The target is a phage tail assembly protein, or possibly one domain of it.

Target sequence: MAKLPDYLKFNHETGHCDITLSRPLKIAGVDVSVLRMREPTVADQEIASDMGGSDAAREIQTFANLCEQAPDDIRRLPLKDYKRLQSAYISFLD

Starting minibinder sequence: SMSLREMIDLLKDIFWNDDSMDYDDMSALFQILPLLARAARDDEDEEELSEEEVDEAVDMYNSFMRRYRRRRRRRRRRRQ

The two are predicted to dock like this:
Amino acid sequence: MAKLPDYLKFNHETGHCDITLSRPLKIAGVDVSVLRMREPTVADQEIASDMGGSDAAREIQTFANLCEQAPDDIRRLPLKDYKRLQSAYISFLD
Amino acid sequence: SMSLREMIDLLKDIFWNDDSMDYDDMSALFQILPLLARAARDDEDEEELSEEEVDEAVDMYNSFMRRYRRRRRRRRRRRQ
């Protein structure tokens, strides 16, 4: 059985997943160490499917929407931390 | 044979625990997992997957696992 990574913390009552970043990301002048992802819905998948652009661009926009962040801030994440967002997203797939 | 739930669990384990996975593998897993999850659902959704779509998702899983296992074996051999 897969073990949930230590950097993910679920709140089962609100449906959010808190994602601890490996290093702070500066957003609007503030150091952010935790991003909060809401549970993806079918509408989120439809919006992503209807977008043009590359698969990566669609994925970045999806994470931006789910975390309520600008896409450019998602693009600035180190790849290690981007993988943490992906890990959170797949934890909702059940 | 593997159930859809077992496939999902295995892919999650790989994604969460394999720190050496390249971007192409991460991208492939991220495309496959939502399809398998939809296929594994037992409730009635307005847009459930057809049998053909489920078979395609399983084919994508099998193709990924074959490539992933081959690459992992090559990486181990090169380091030795």

Every structure described here is a prediction, and every binding outcome is inferred from those structures without measurement.

The D9N variant looks, in the prediction, like a worse binder than the starting design. Binder D9, in the first helix, only grazes target M1 and A2, and asparagine makes no lasting contact. Binder W16 also loses its hydrogen bond to the backbone of target S87. Removing the charge may disturb the helix's position, but such light contacts explain little. The starting design remains the current lead.

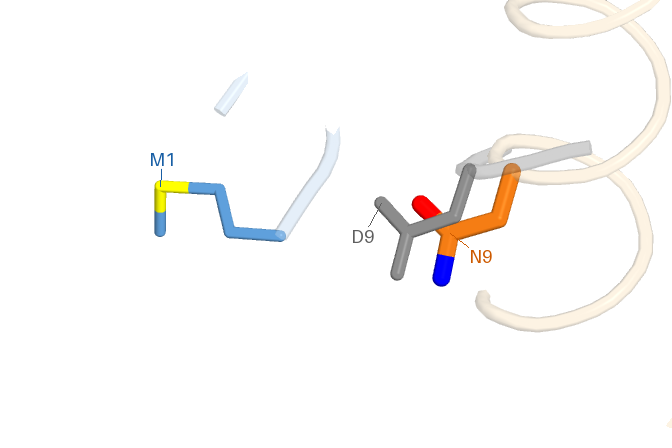
D9N is shown near target M1, with the old side chain in gray, the new one in orange and the target in blue. Throughout, dashed lines are the polar contacts of just the one model drawn; the text counts only contacts that most of the models share.

Against the target, W16F, A37I and R41K together make for a better predicted binder. In the first helix, tryptophan spreads across target A2 through P5, S87, I90 and S91, whereas phenylalanine keeps only P5 and S87. In the second, I37 reaches farther than alanine and settles against target L93 and D94, while K41 makes a hydrogen bond to the L93 backbone that arginine did not. Binder K12 loses its contacts with target I90 and L93. No one mutation can take the credit, and all three enter the current lead.

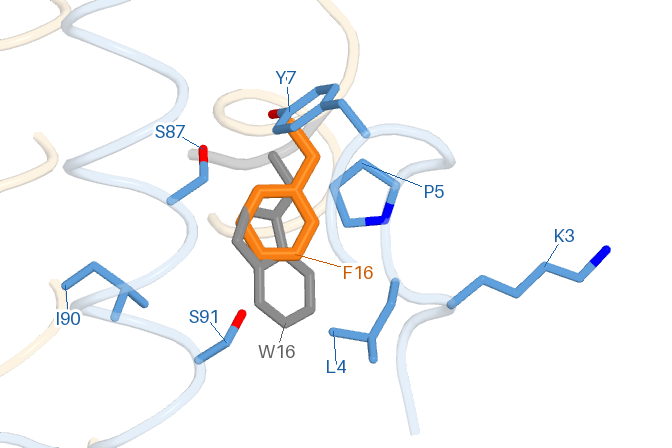
W16F is shown with target K3, L4, P5, Y7, S87, I90 and S91.

Predicted binding after D9V is weaker. Like asparagine, valine gives up the faint contact with target M1 and A2. Target D94 also loses a salt bridge from binder R5 and its contact with binder I37. Both neutral replacements fare worse, so the aspartate may help indirectly, perhaps by positioning nearby charged side chains. D9 stays.

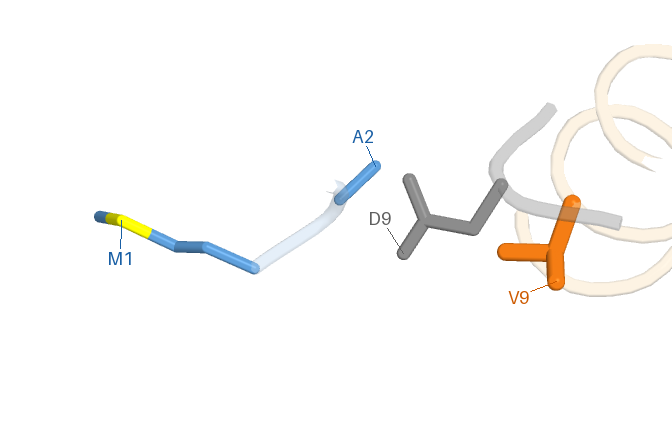
D9V is shown with target M1 and A2.

Following I8Y, the modelled complex shows about the same binding. The larger tyrosine, on the binder's first helix, rests against target D94, which isoleucine only brushes. Meanwhile binder I37 loses contact with L93 and D94. The gain and the loss plausibly cancel, and the mutation is not kept.

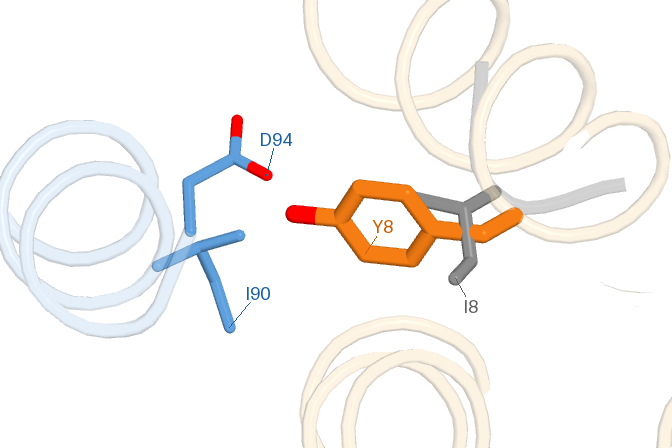
I8Y is shown with target I90 and D94.

F30G counts as a predicted loss for binding. From the binder's second helix, the phenylalanine ring lies against target E59, F63, Q86, Y89 and I90, a patch rich in nonpolar surface. Glycine leaves only a trace of contact with E59. It has no side chain to cover the patch and also tends to destabilize helices, either of which could account for the decline. The current lead keeps F30.

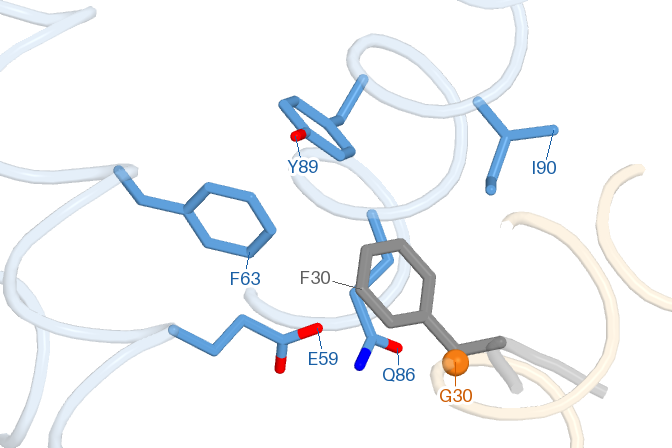
F30G is shown with target E59, F63, Q86, Y89 and I90.

If P34I were made, binding would be expected to improve. Binder P34 touches target I90 and L93, while isoleucine meets Y89 instead. Nearby, binder Q31 gains a hydrogen bond to target E59 and I37 reaches I90, although F30 loses F63 and D9 comes close to the like-charged D94. Proline lacks the backbone NH that a helix uses for hydrogen bonding, so replacing it may help the second helix's shape as much as its direct contacts. The variant becomes the current lead.

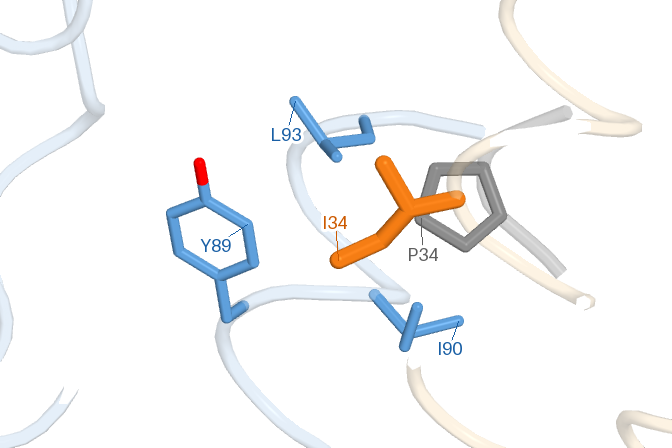
P34I is shown with target Y89, I90 and L93.

The F30Y variant looks like a better binder than the current lead in the model. The ring stays against target E59, Q86 and I90, though it loses Y89, and its new hydroxyl allows a hydrogen bond to E59 as binder Q31 gives one up. Farther away, binder D19 forms a salt bridge with target K80, the F16 backbone bonds to Y7, and D9 settles against M1. The benefit may therefore come from a broader adjustment of the fit. Y30 is carried forward.

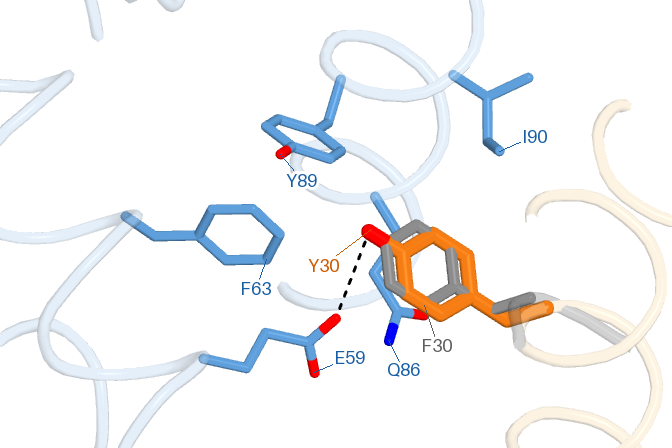
F30Y is shown with target E59, F63, Q86, Y89 and I90.

Against the target, R5K makes for a much worse predicted binder. Binder R5, near the start of the first helix, forms a salt bridge with target D94, but lysine finds no stable partner despite having the same charge. The F16 bond to Y7 and the D19 bridge to K80 disappear too. Arginine's longer reach and broad guanidinium group probably secure a pairing that lysine cannot. R5 is retained.

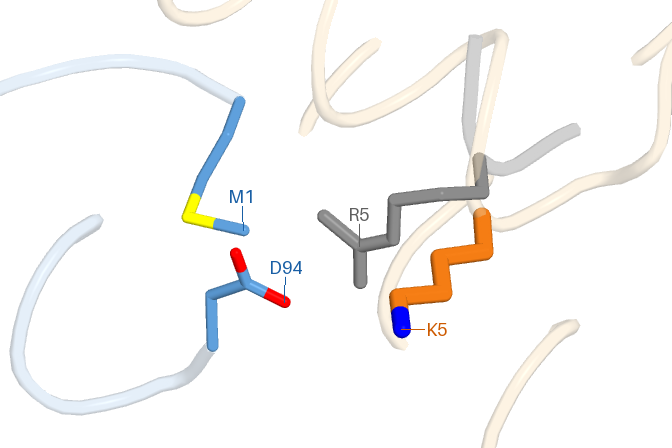
R5K is shown with target M1 and D94.

Predicted binding after R5Q, M26F and Y30Q is far weaker. The binder can no longer be placed reliably on the target, so its new contacts cannot be read. The mutations remove the charge that pairs with target D94, put a rigid ring where methionine meets K83, and take away the aromatic group beside E59, Q86 and I90. Earlier variants make positions 5 and 30 plausible culprits, but the effects cannot be separated. None is kept.

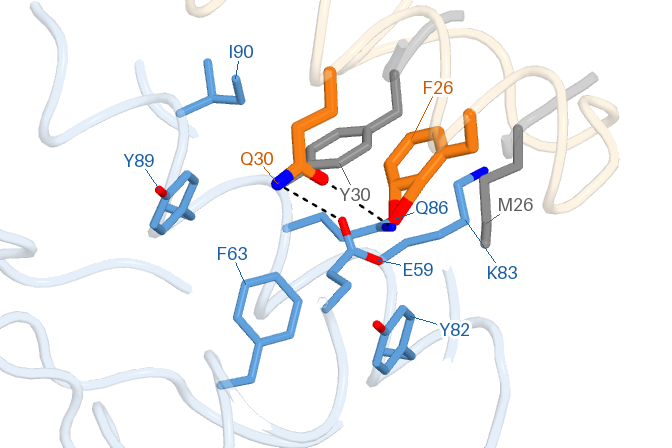
Y30Q and M26F are shown with target E59, F63, Y82, K83, Q86, Y89 and I90.

Following M26S, the complex shows essentially unchanged binding in the prediction. Methionine, in the binder's second helix, leans on target K83, which the short serine hardly reaches. The backbone of binder D18 gains a hydrogen bond to K83, while the F16 bond to Y7 and the D19 bridge to K80 are lost. The methionine contact seems dispensable, as do those two polar links in this setting. The current lead is unchanged.

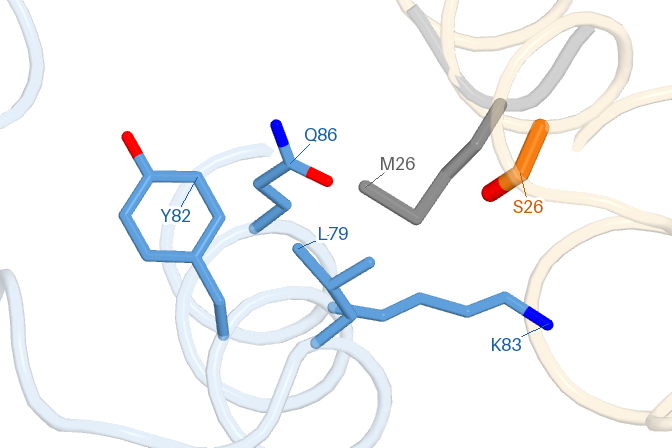
M26S is shown with target L79, Y82, K83 and Q86.

S27T can be called neutral for predicted binding. Neither serine nor threonine at this position in the binder's second helix makes a persistent contact with the target, so the added methyl group presumably has nothing to engage. S27 stays.

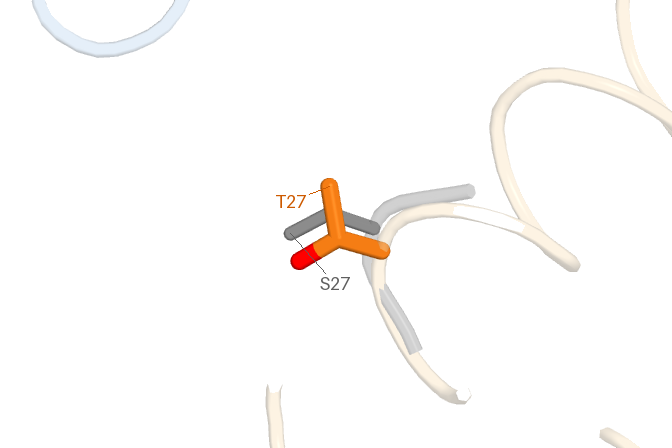
S27T is shown with no target residue close enough to be drawn.

If L33N, I34T and K41F were made, binding would be expected to suffer severely. In the current lead, binder L33 and I34 both rest on target I90, and K41 lightly touches L93. The variant has no dependable bound arrangement. Placing polar side chains against a hydrophobic isoleucine is a plausible cause, though the phenylalanine at 41 could also contribute. All three mutations are dropped.

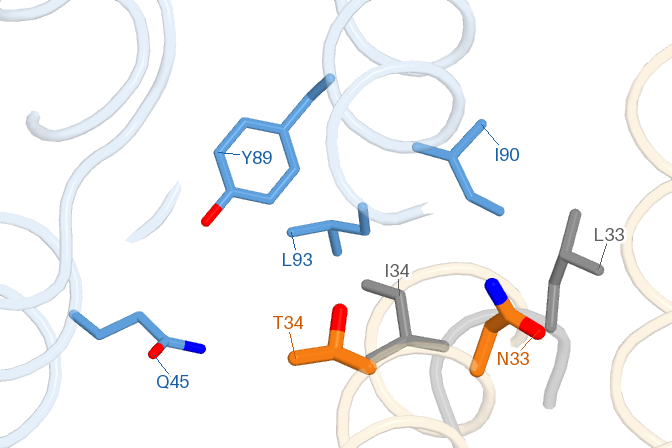
I34T and L33N are shown with target Q45, Y89, I90 and L93.

The F16I variant is predicted to be a far worse binder than the current lead. Binder F16 lies against target P5 and S87, with its backbone hydrogen-bonded to Y7. Isoleucine keeps only P5, and the contacts of binder D9 with M1 and D19 with K80 also go. Hydrophobicity alone is evidently not enough: a flat ring seems to span the target's N-terminal loop and the helix bearing S87 better than a short, branched side chain. F16 is kept.

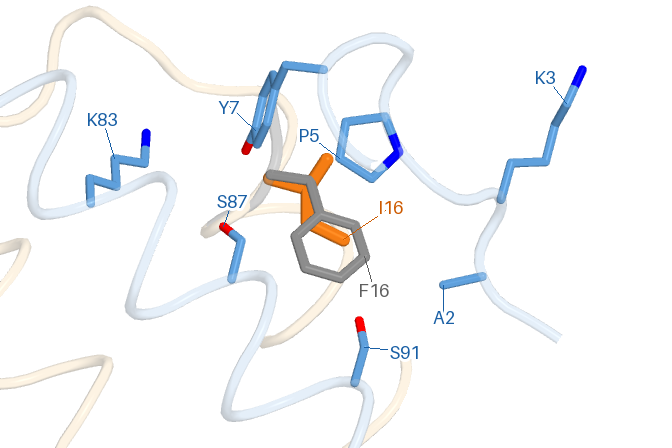
F16I is shown with target A2, K3, P5, Y7, K83, S87 and S91.

Against the target, F15A makes for a much poorer binder in the model. Binder F15, in the first helix, covers target K83, Q86 and S87, and its backbone accepts a hydrogen bond from K83. Alanine merely skims S87. Binder K12 also loses I90, and the hydrogen bonds from F16 to Y7 and Y30 to E59 break. Side-chain bulk here probably helps seat the surrounding interface, and the mutation is discarded.

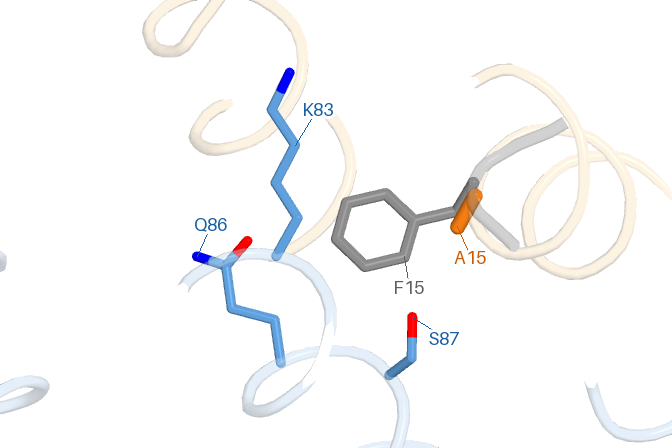
F15A is shown with target K83, Q86 and S87.

Predicted binding after F15L is stronger. Leucine preserves the backbone hydrogen bond and the contacts with target K83, Q86 and S87, and it adds I90. Binder F16 gains target K3, M26 gains L79 and Y30 regains Y89, although Y30 loses its hydrogen bond to E59 and I34 leaves I90. Taken with the alanine variant, this suggests a need for a sizeable nonpolar group, with leucine fitting better than a ring. The variant becomes the current lead.

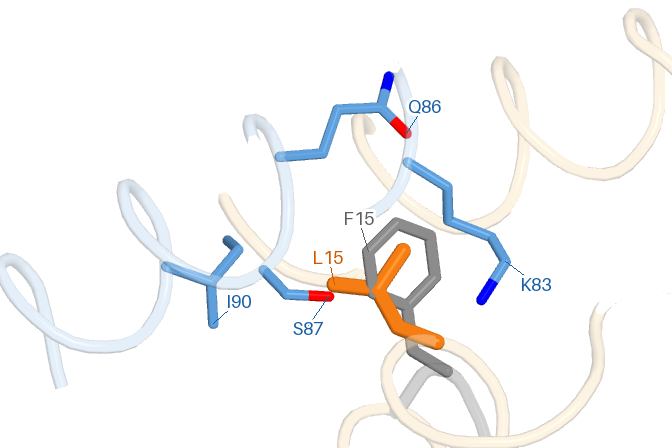
F15L is shown with target K83, Q86, S87 and I90.

Following Y30F, the modelled complex shows little change in binding. Phenylalanine keeps the contacts with target E59, Q86, Y89 and I90 and adds F63, while binder I37 picks up L93. Tyrosine is no longer hydrogen-bonded to E59 in the current lead, which may be why its earlier advantage does not recur. Y30 remains.

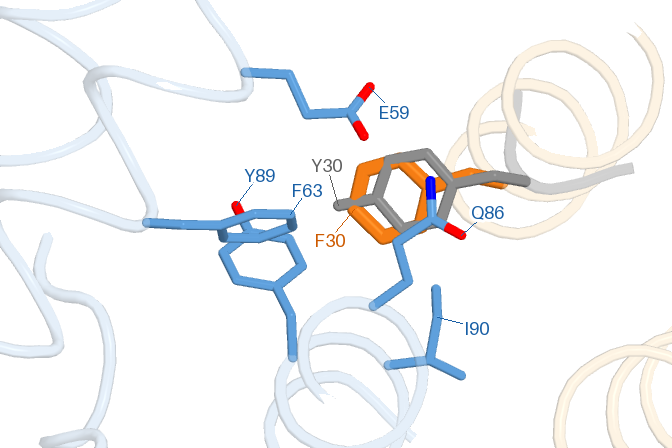
Y30F is shown with target E59, F63, Q86, Y89 and I90.

K12N, I14V and F16L together rate as a heavy loss for predicted binding. All lie in the binder's first helix. K12 rests against target A2 and I90 and forms a salt bridge with D94, whereas asparagine only grazes I90. Valine loses the slight contact of I14 with K83. Leucine at 16 just brushes P5, Y7, K83 and S87, without the bond to Y7. The binder shifts on the target, and L15 loses S87. The result agrees with a preference for a ring at 16, but the lost charge could matter as much. These mutations are not kept.

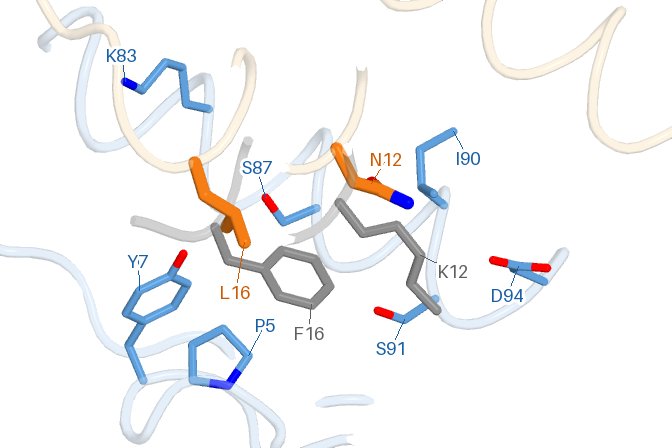
F16L and K12N are shown with target P5, Y7, K83, S87, I90, S91 and D94.

The best design overall carries F15L, W16F, F30Y, P34I, A37I and R41K. It is predicted to bind far better than the starting design, with a confidently modelled interface.

Final sequence: SMSLREMIDLLKDILFNDDSMDYDDMSALYQILILLIRAAKDDEDEEELSEEEVDEAVDMYNSFMRRYRRRRRRRRRRRQ

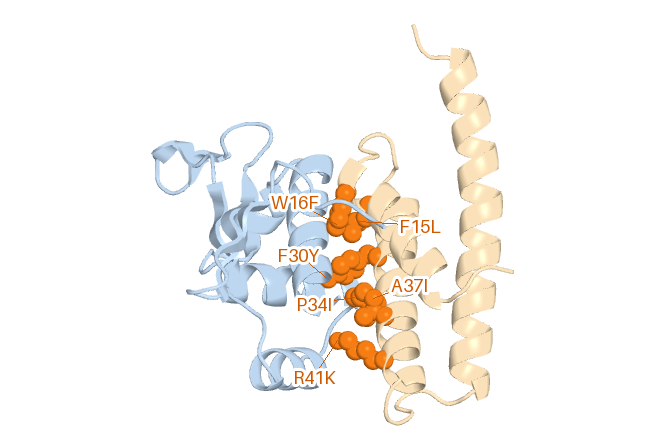
The whole final complex is shown with the target in pale blue, the binder in pale orange and the side chains that differ from the start as orange spheres.

The predictions favor a binder whose two helices cover the target's K83 to I90 stretch with well-fitted nonpolar side chains. Binder position 15 does best with leucine, position 16 with a ring against target P5 and S87, and position 30 with tyrosine or phenylalanine over target E59, Q86, Y89 and I90. Binder L33 and I37 add cover on I90, though neither was tested alone. Isoleucine is favored over proline at 34 even though it ends with no lasting target contact.

Around this core, the models favor arginine at binder position 5 to pair with target D94, and aspartate at 9 for reasons the contacts leave unclear. Binder K12 also pairs with D94, D19 with target K80 and K83, and K41 bonds to the L93 backbone, but their separate contributions are unknown. Binder positions 8, 26 and 27 tolerate the single changes tried. The predictions argue against very small side chains at 15 or 30, isoleucine at 16 and lysine at 5, and, less directly, against polar residues at 33 and 34.